Interviewer: Which surface of the target, EsV-1-124, does this 65-residue minibinder cover?

The target sequence is MSISCDSIVTSRVTSATSSIQIGLFTWPSTTPPAGSVLKTDGLGNLTFEVPNVHTAVDTASSAYAISTSDDIVAVAGSLDTTLTLPDPSAKVTGDMIVIVKEGGGENSVTVVPFGTELLSGGSSVVLSQPYGSFKIYTNGTDWFALF

The starting binder is QTLLERYSPDFGLPLLELKMKKTGATLIYYNAPPKYGYNKVVYDDIEDKFFVKENGKLVEIPPPQ

Predicted structure:
């Protein structure tokens, strides 16, 4: 049996065992960290995501594969470091990744594409300026550096 | 190899280096001090030439003295 009505007035909607669907979307059932934003996954689910994720590359590492969930990728160590961008097709088009040196060294930070795609028409970008930074985004196929 | 090798007495340390796929050239971007009248200068390490961006295009300029 189903109920058809124009409106529901209640102080609470809960499910003891499953997520709740309202309209076309399944709503999250867990309490997220403070500052999380509600987002669609494109599959009919609403999810909480932490924005502006700051990821510090291990200072003992010379390489890091950037995650699709990274927003700020920081290199504070003194090693020459290679950062590999994620698959551009797995990233939301237009989302920015910030690459930043949080240190005064002149060590190189080399950013390379995931595969054979272009990075501002090239194959790599090198950032060596102490405390230097640049932004990068994808159109779904290639990467583009802003500086 | 390192940005120290690309130090310019006129422009200092590079901002960024971009490795081009078509030509294999490295484009080395510098900030230009105000006295040069440009915001940024680009050096192509195969062409051995300096450029500035004017109206969306790279325009060759004389080498710094």
């Amino acid at each position: 049996m189903s109920i058809s009505c124009d409106s529901i007035v209640t102080s609470r909607v809960t499910s003891a065992t499953s997520s709740i669907q309202i309209g076309l979307f399944t709503w999250p059932s867990t309490t997220p960290p403070a500052g999380s934003v509600l987002k669609t996954d494109g599959l009919g689910n609403l999810t909480f995501e932490v924005p502006n994720v700051h990821t510090a590359v291990d200072t003992a590492s010379s390489a890091y594969a950037i995650s699709t969930s990274d927003d700020i990728v920081a290199v504070a160590g003194s090693l020459d470091t290679t950062l590999t961008l994620p698959d551009p097709s797995a990233k939301v088009t237009g989302d920015m990744i910030v690459i930043v040196k949080e240190g005064g060294g002149e060590n190189s930070v080399t950013v390379v594409p995931f595969g054979t795609e272009l990075l501002s028409g090239g194959s790599s970008v090198v950032l060596s300026q102490p405390y230097g930074s640049f932004k990068i985004y994808t159109n779904g196929t290639d990467w583009f550096a802003l500086f | 190899q390192t940005l120290l090798e690309r130090y310019s007495p006129d422009f200092g340390l590079p901002l960024l280096e971009l490795k081009m796929k078509k030509t294999g050239a490295t484009l080395i971007y510098y900030n230009a001090p105000p006295k040069y009248g440009y915001n940024k200068v680009v050096y192509d390490d195969i062409e051995d030439k300096f450029f500035v961006k004017e109206n969306g295009k790279l325009v060759e300029i004389p080498p710094p003295q």

Designer: It covers the target's strand from Ser123 to Leu127, the flanking loops, and nearby Glu106, Phe134 and Phe147. The binder's first strand pairs with that strand through backbone hydrogen bonds, while its Leu16 rests against the target's Val125, Leu127, Phe134 and Phe147. Every residue we name above 100 is the target's, and the rest are the binder's. All structures and binding effects here, however believable, are computed rather than measured.

Interviewer: Would Leu18→Pro bind more weakly or more strongly than the starting design?

Designer: Far more weakly, by prediction. Leu18 sits in the pairing strand, against the target's Ser120, and with proline no reliable complex emerges. Proline lacks an amide hydrogen and restricts the backbone, so it probably distorts the strand.

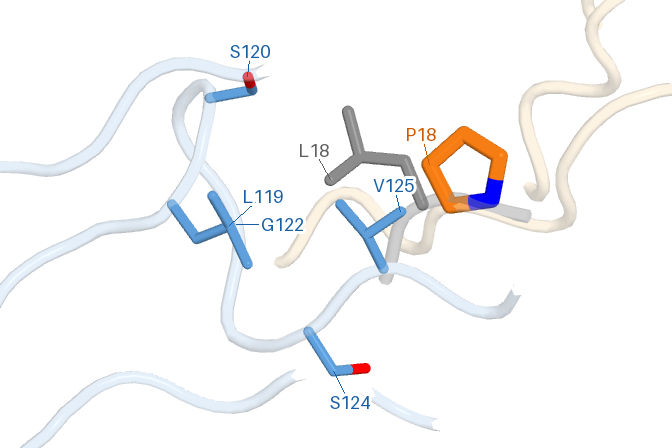
Leu18→Pro near the target's Ser120 and Val125, with the old side chain gray, the new one orange and target residues blue. Each close-up shows one of several predicted models, with close polar atoms joined by dashes; the description keeps to bonds found in a majority of the models.

Interviewer: Could Glu17→Asn boost binding?

Designer: No, predicted binding stays level. Both residues make the same backbone hydrogen bond with the target's Val126, which suggests the main chain does the work here. The binder's Leu3 loses its contact with Ser128, at no evident cost.

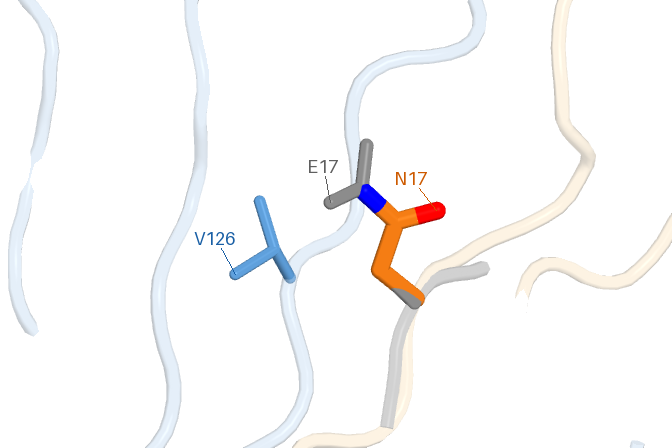
Glu17→Asn beside the target's Val126.

Interviewer: Is binding preserved, improved or reduced following Lys21→Asn?

Designer: Greatly reduced, in the prediction. Lys21, in the loop after the pairing strand, hydrogen-bonds to the target's Thr116 backbone and lies against Leu118 and Ser123. Asparagine gives no dependable placement of the binder, perhaps because it is too short to span that distance.

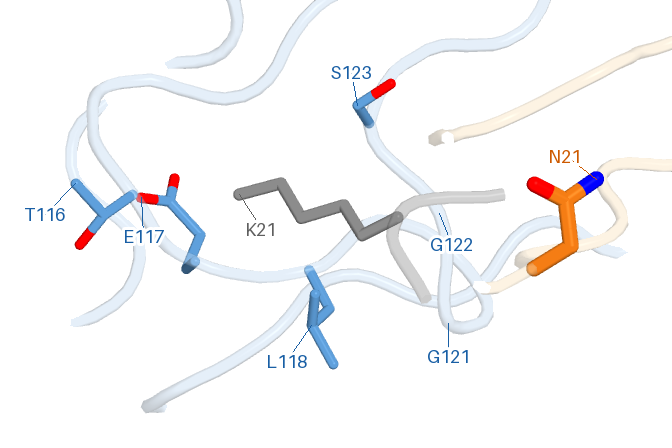
Lys21→Asn laid onto the earlier design's pose, near the target's Thr116, Leu118 and Ser123.

Interviewer: Does Leu4→Phe lose or gain affinity?

Designer: Neither is predicted. Leu4, in the first helix, leans on the target's Glu106, whereas phenylalanine only grazes it. That contact seems to contribute little.

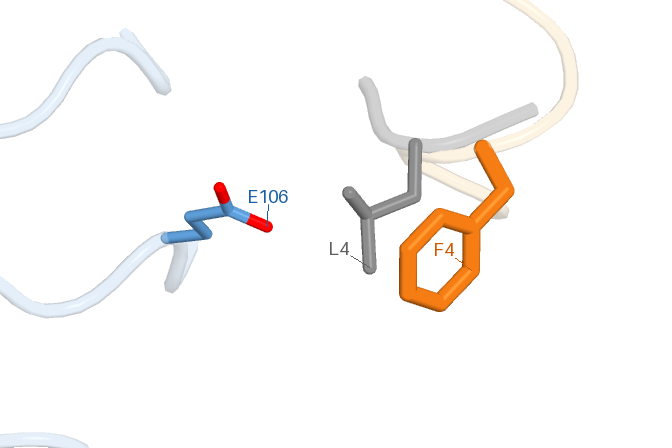
Leu4→Phe beside the target's Glu106.

Interviewer: Does binding get worse or better with Lys21→Arg?

Designer: Neither, as modelled. Arginine keeps the Thr116 hydrogen bond and the Leu118 contact, gives up Ser123, and adds a bond to the Glu117 backbone. Being long and positive, it can plausibly do lysine's job. The starting design remains the best design so far.

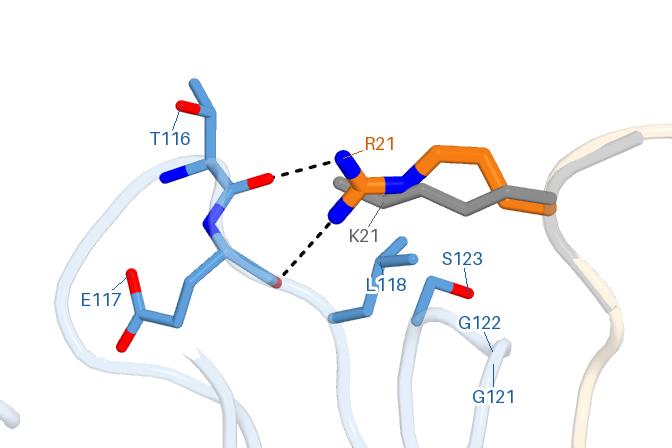
Lys21→Arg near the target's Thr116, Glu117 and Leu118.

Interviewer: Would Met20→Lys bind more weakly or more strongly?

Designer: The prediction is roughly equal. Methionine, in the pairing strand, only brushes the target's Gly121 and Gly122, and lysine brushes Gly122, so little seems to be at stake. Elsewhere, Leu13 picks up Pro130 and Leu3 lets go of Ser128.

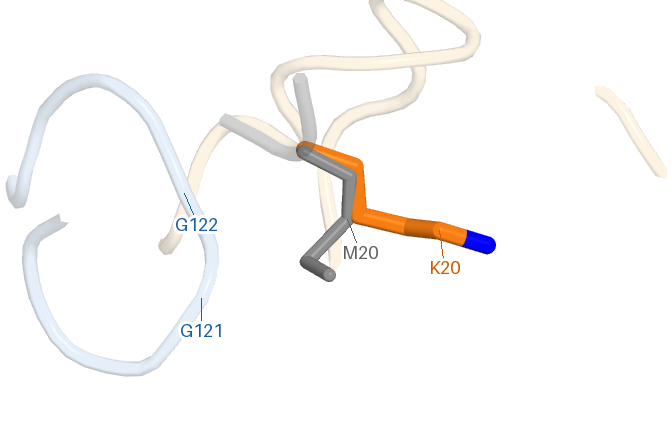
Met20→Lys near the target's Gly121 and Gly122.

Interviewer: Could Leu13→Trp strengthen binding?

Designer: Yes, it is predicted to. Leucine, in the loop before the pairing strand, touches only the target's Glu106. Tryptophan keeps that contact, spreads across Ser128, Gln129 and Pro130, and hydrogen-bonds to the Ser128 backbone. A broad ring probably suits this loop, since aromatics stack well against proline. The binder's Lys40 also gains a hydrogen bond to the Phe147 backbone, while Leu3 loses Ser128. This becomes the best design so far.

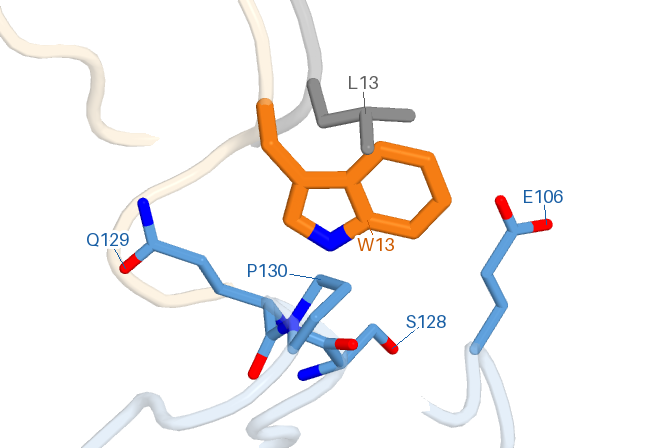
Leu13→Trp among the target's Glu106, Ser128, Gln129 and Pro130.

Interviewer: In that design, does Trp13→His preserve, improve or reduce binding?

Designer: It preserves computed binding. Histidine still covers Ser128, Gln129 and Pro130, though it loses Glu106 and the hydrogen bond. I infer that a ring against this loop matters more than either lost interaction. Tryptophan stays.

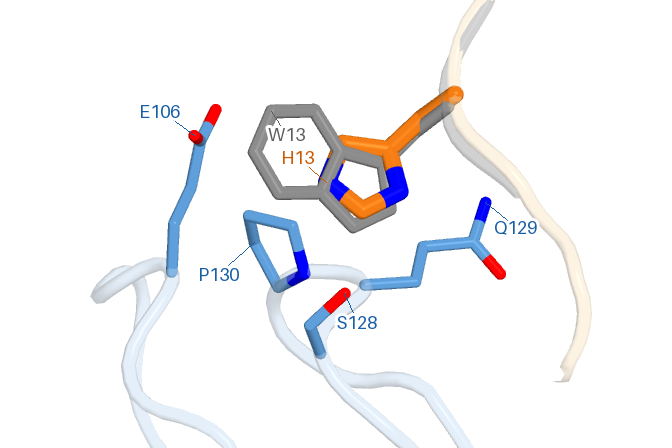
Trp13→His near the target's Glu106, Ser128, Gln129 and Pro130.

Interviewer: Is affinity lost or gained with Lys21→Tyr?

Designer: A large loss is predicted. In the best design so far, Lys21 lies along the target's Leu118 and Gly122, and tyrosine leaves the binder without a convincing placement. Size alone appears insufficient, as this stiff, neutral ring has neither lysine's flexibility nor its charge.

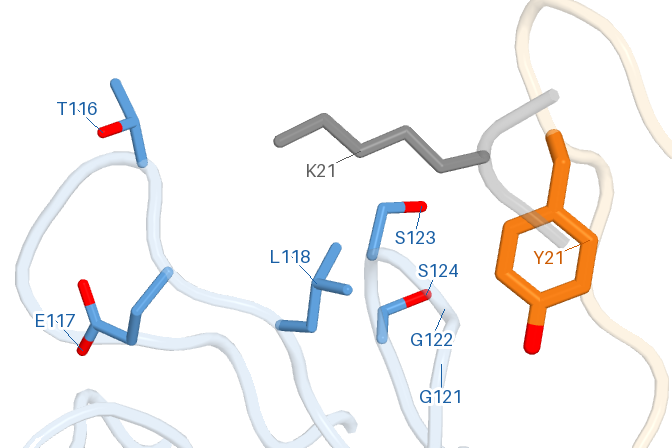
Lys21→Tyr laid onto the earlier design's pose, near the target's Leu118 and Gly122.

Interviewer: Does Leu15→Arg make binding worse or better?

Designer: Neither, by prediction. Leu15, in the pairing strand, skims the target's Leu127 and Gln129. Arginine instead lies against Phe147 and hydrogen-bonds to its backbone, but Lys40 loses its own bond there. One positive side chain may simply be replacing another, and leucine stays.

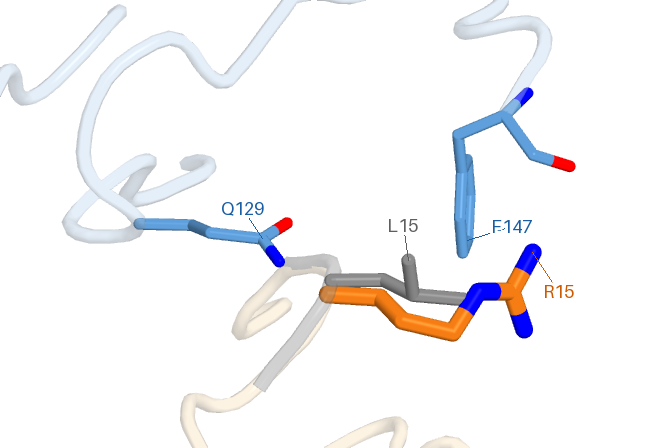
Leu15→Arg near the target's Gln129 and Phe147.

Interviewer: Would Lys21→Glu bind more weakly or more strongly than the best design so far?

Designer: Much more weakly, as modelled. Where lysine rests on Leu118 and Gly122, glutamate yields no trustworthy complex. It is shorter and negative, and cannot donate hydrogen bonds to the backbone oxygens of that target loop, which may explain the loss.

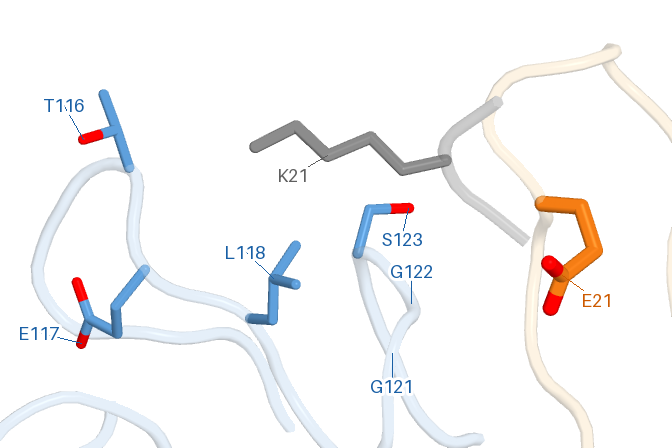
Lys21→Glu laid onto the earlier design's pose, near the target's Thr116, Leu118 and Gly122.

Interviewer: Could Trp13→Lys raise affinity?

Designer: No, predicted affinity falls. Lysine forms a salt bridge with the target's Glu106 but abandons Ser128, Gln129 and Pro130, which both rings cover. A charge pair apparently cannot repay that lost packing.

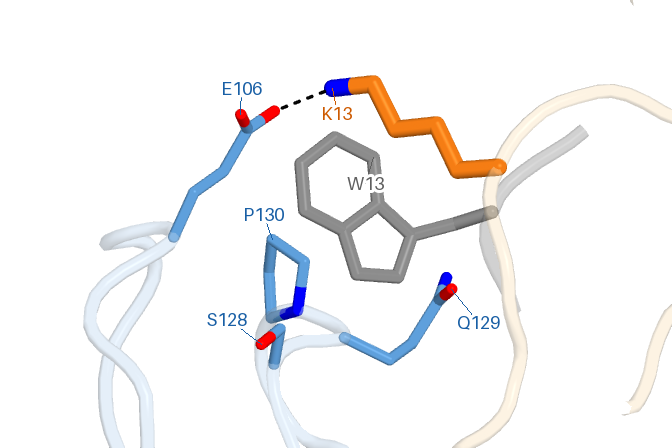
Trp13→Lys near the target's Glu106, Ser128, Gln129 and Pro130.

Interviewer: Is binding preserved, improved or reduced after Leu18→Phe?

Designer: Improved, in the prediction. Leucine meets only the target's Ser120, while phenylalanine also reaches Leu119, Val125, Ala145 and Phe147. The larger ring seems to fill a mostly hydrophobic patch while, unlike proline, suiting a strand. The binder's Met20 also settles against Gly121. The best design so far now carries Leu13→Trp + Leu18→Phe.

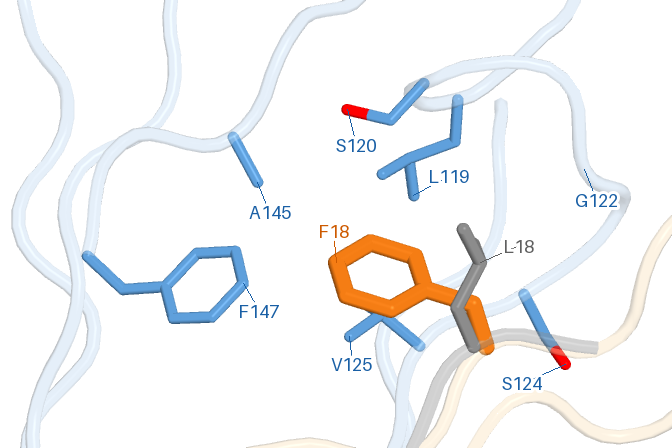
Leu18→Phe among the target's Leu119, Ser120, Val125, Ala145 and Phe147.

Interviewer: On this background, does Met20→Lys lose or gain affinity?

Designer: It loses predicted affinity. Methionine now rests on Gly121, and lysine gives that up for a glancing touch on Gly122. The same substitution is neutral in the starting design, presumably because methionine has hardly any contact to lose there.

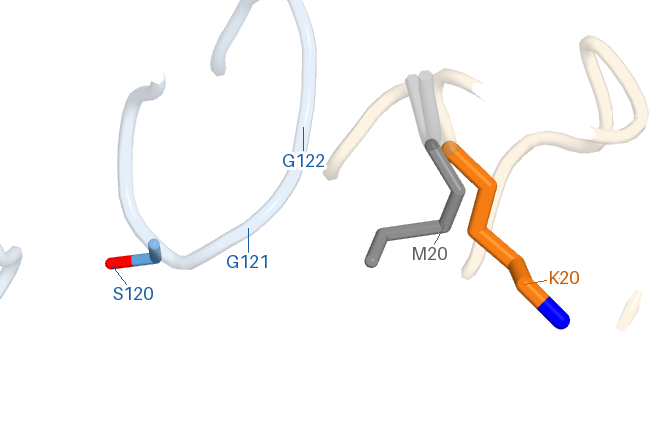
Met20→Lys near the target's Ser120, Gly121 and Gly122.

Interviewer: Does binding get worse or better with Lys40→Asp?

Designer: Worse, as computed. From the binder's third strand, lysine hydrogen-bonds to the backbone of the target's Phe147, while aspartate makes no lasting contact. Phe147 ends the chain shown, so its terminal carboxylate would plausibly welcome a positive side chain and repel a negative one.

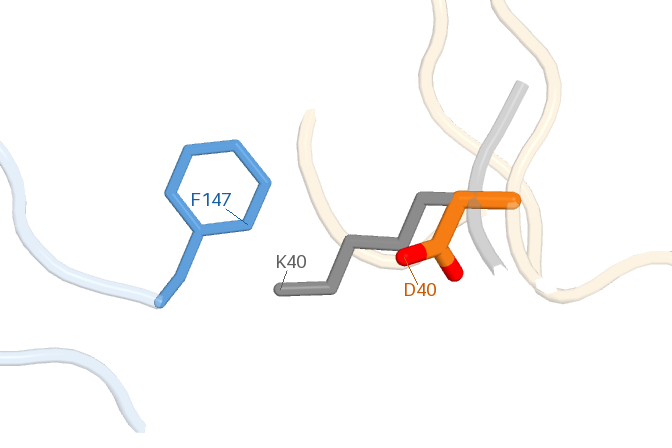
Lys40→Asp beside the target's Phe147.

Interviewer: Would Lys21→Thr give weaker or stronger binding?

Designer: Far weaker, the prediction says. Lysine here bonds to the Thr116 backbone and lies against Leu118, and with threonine no credible complex appears. A short, branched, neutral side chain probably cannot reach across to make those contacts.

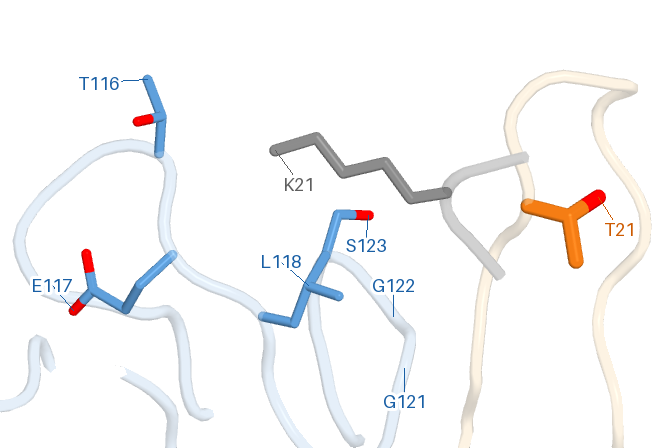
Lys21→Thr laid onto the earlier design's pose, near the target's Thr116 and Leu118.

Interviewer: Could Pro62→Lys boost binding?

Designer: Yes, predicted binding improves. The position lies in a loop near the binder's C-terminus, and neither residue makes a sustained contact with the target, so the contacts don't explain the gain. Lys62 joins Trp13 and Phe18 in the best design so far.

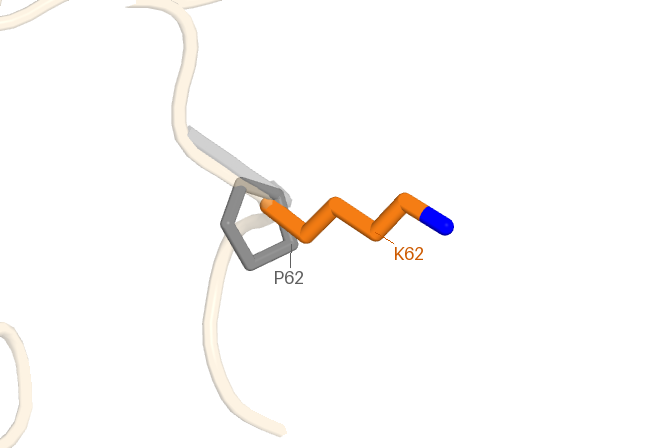
Pro62→Lys, with no target residue close enough to be drawn.

Interviewer: Does Val42→Ile preserve, improve or reduce binding?

Designer: It preserves it, as modelled. Neither residue engages the target from this spot in the third strand, and both are branched hydrophobic residues well suited to strands. Valine stays.

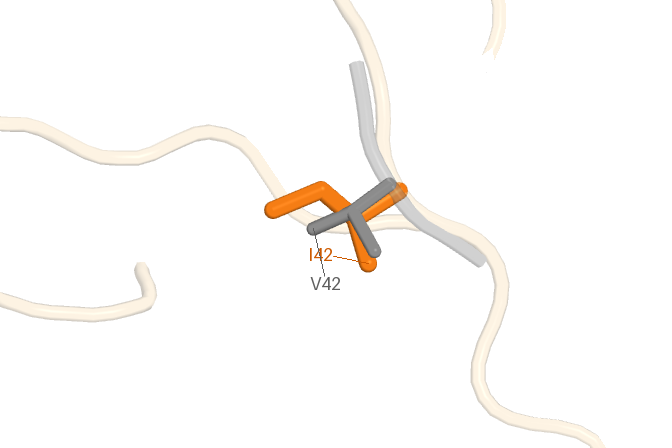
Val42→Ile, with no target residue near enough to be shown.

Interviewer: Does Lys19→Leu lose or gain affinity?

Designer: It is predicted to lose a great deal. Lys19, in the pairing strand, makes backbone hydrogen bonds with the target's Ser123 and Ser124, and the leucine design has no reliable placement. Leucine could in principle make the same bonds, so the contacts leave this unexplained.

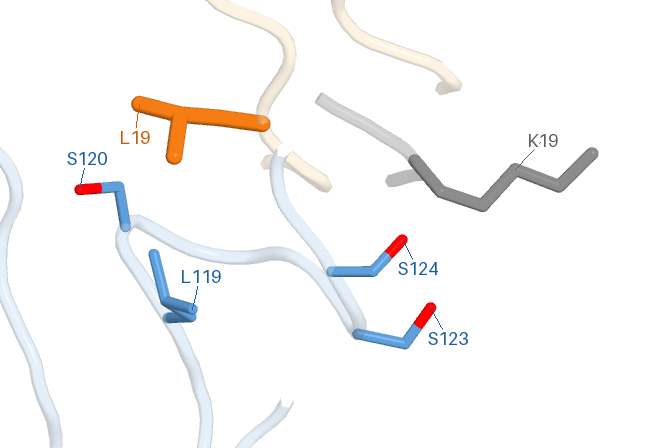
Lys19→Leu laid onto the earlier design's pose, near the target's Ser123 and Ser124.

Interviewer: Which design comes out best overall?

Designer: The one with Leu13→Trp + Leu18→Phe + Pro62→Lys. Its predicted binding is far better than the starting design's, and its interface is modelled with confidence.

Its sequence is QTLLERYSPDFGWPLLEFKMKKTGATLIYYNAPPKYGYNKVVYDDIEDKFFVKENGKLVEIKPPQ

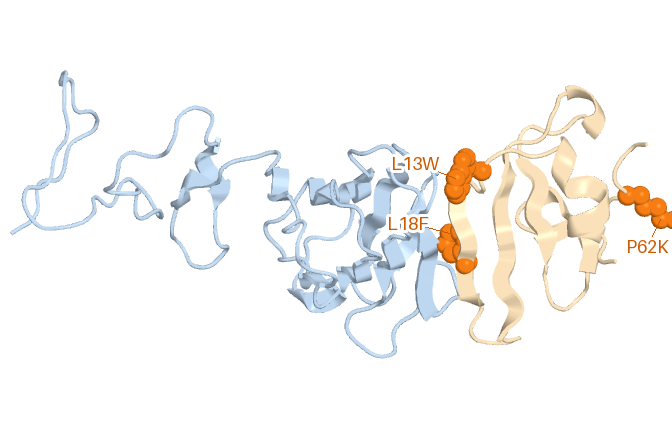
The whole final complex, with the target pale blue, the binder pale orange and the side chains that differ from the start as orange spheres.

Interviewer: So what does this target want from a binder?

Designer: The predictions favor a strand that pairs with the target's Ser123, Ser124 and Val126 through the backbone of binder positions 17 and 19, with hydrophobic side chains alongside. Leu16 covers Val125, Leu127, Phe134 and Phe147, and an aromatic ring at 18 spans Ser120, Val125, Ala145 and Phe147. The binder's Leu15 and Tyr29 also enclose Phe147, whose backbone takes a hydrogen bond from Lys40.

At one end of the strand, they favor a ring at 13, tryptophan or histidine, against Ser128 to Pro130. At the other, they favor methionine at 20 against Gly121, and a long, positive side chain at 21, lysine or arginine, reaching Thr116 and Leu118. Lysine is also preferred at 19 and 62, for reasons the contacts don't reveal, while positions 4, 15, 17 and 42 tolerate the substitutions tried.

The predictions argue most strongly against proline at 18, leucine at 19, and short, acidic or aromatic residues at 21. They also disfavor aspartate at 40, lysine at 20 once methionine is engaged, and trading the ring at 13 for a salt bridge.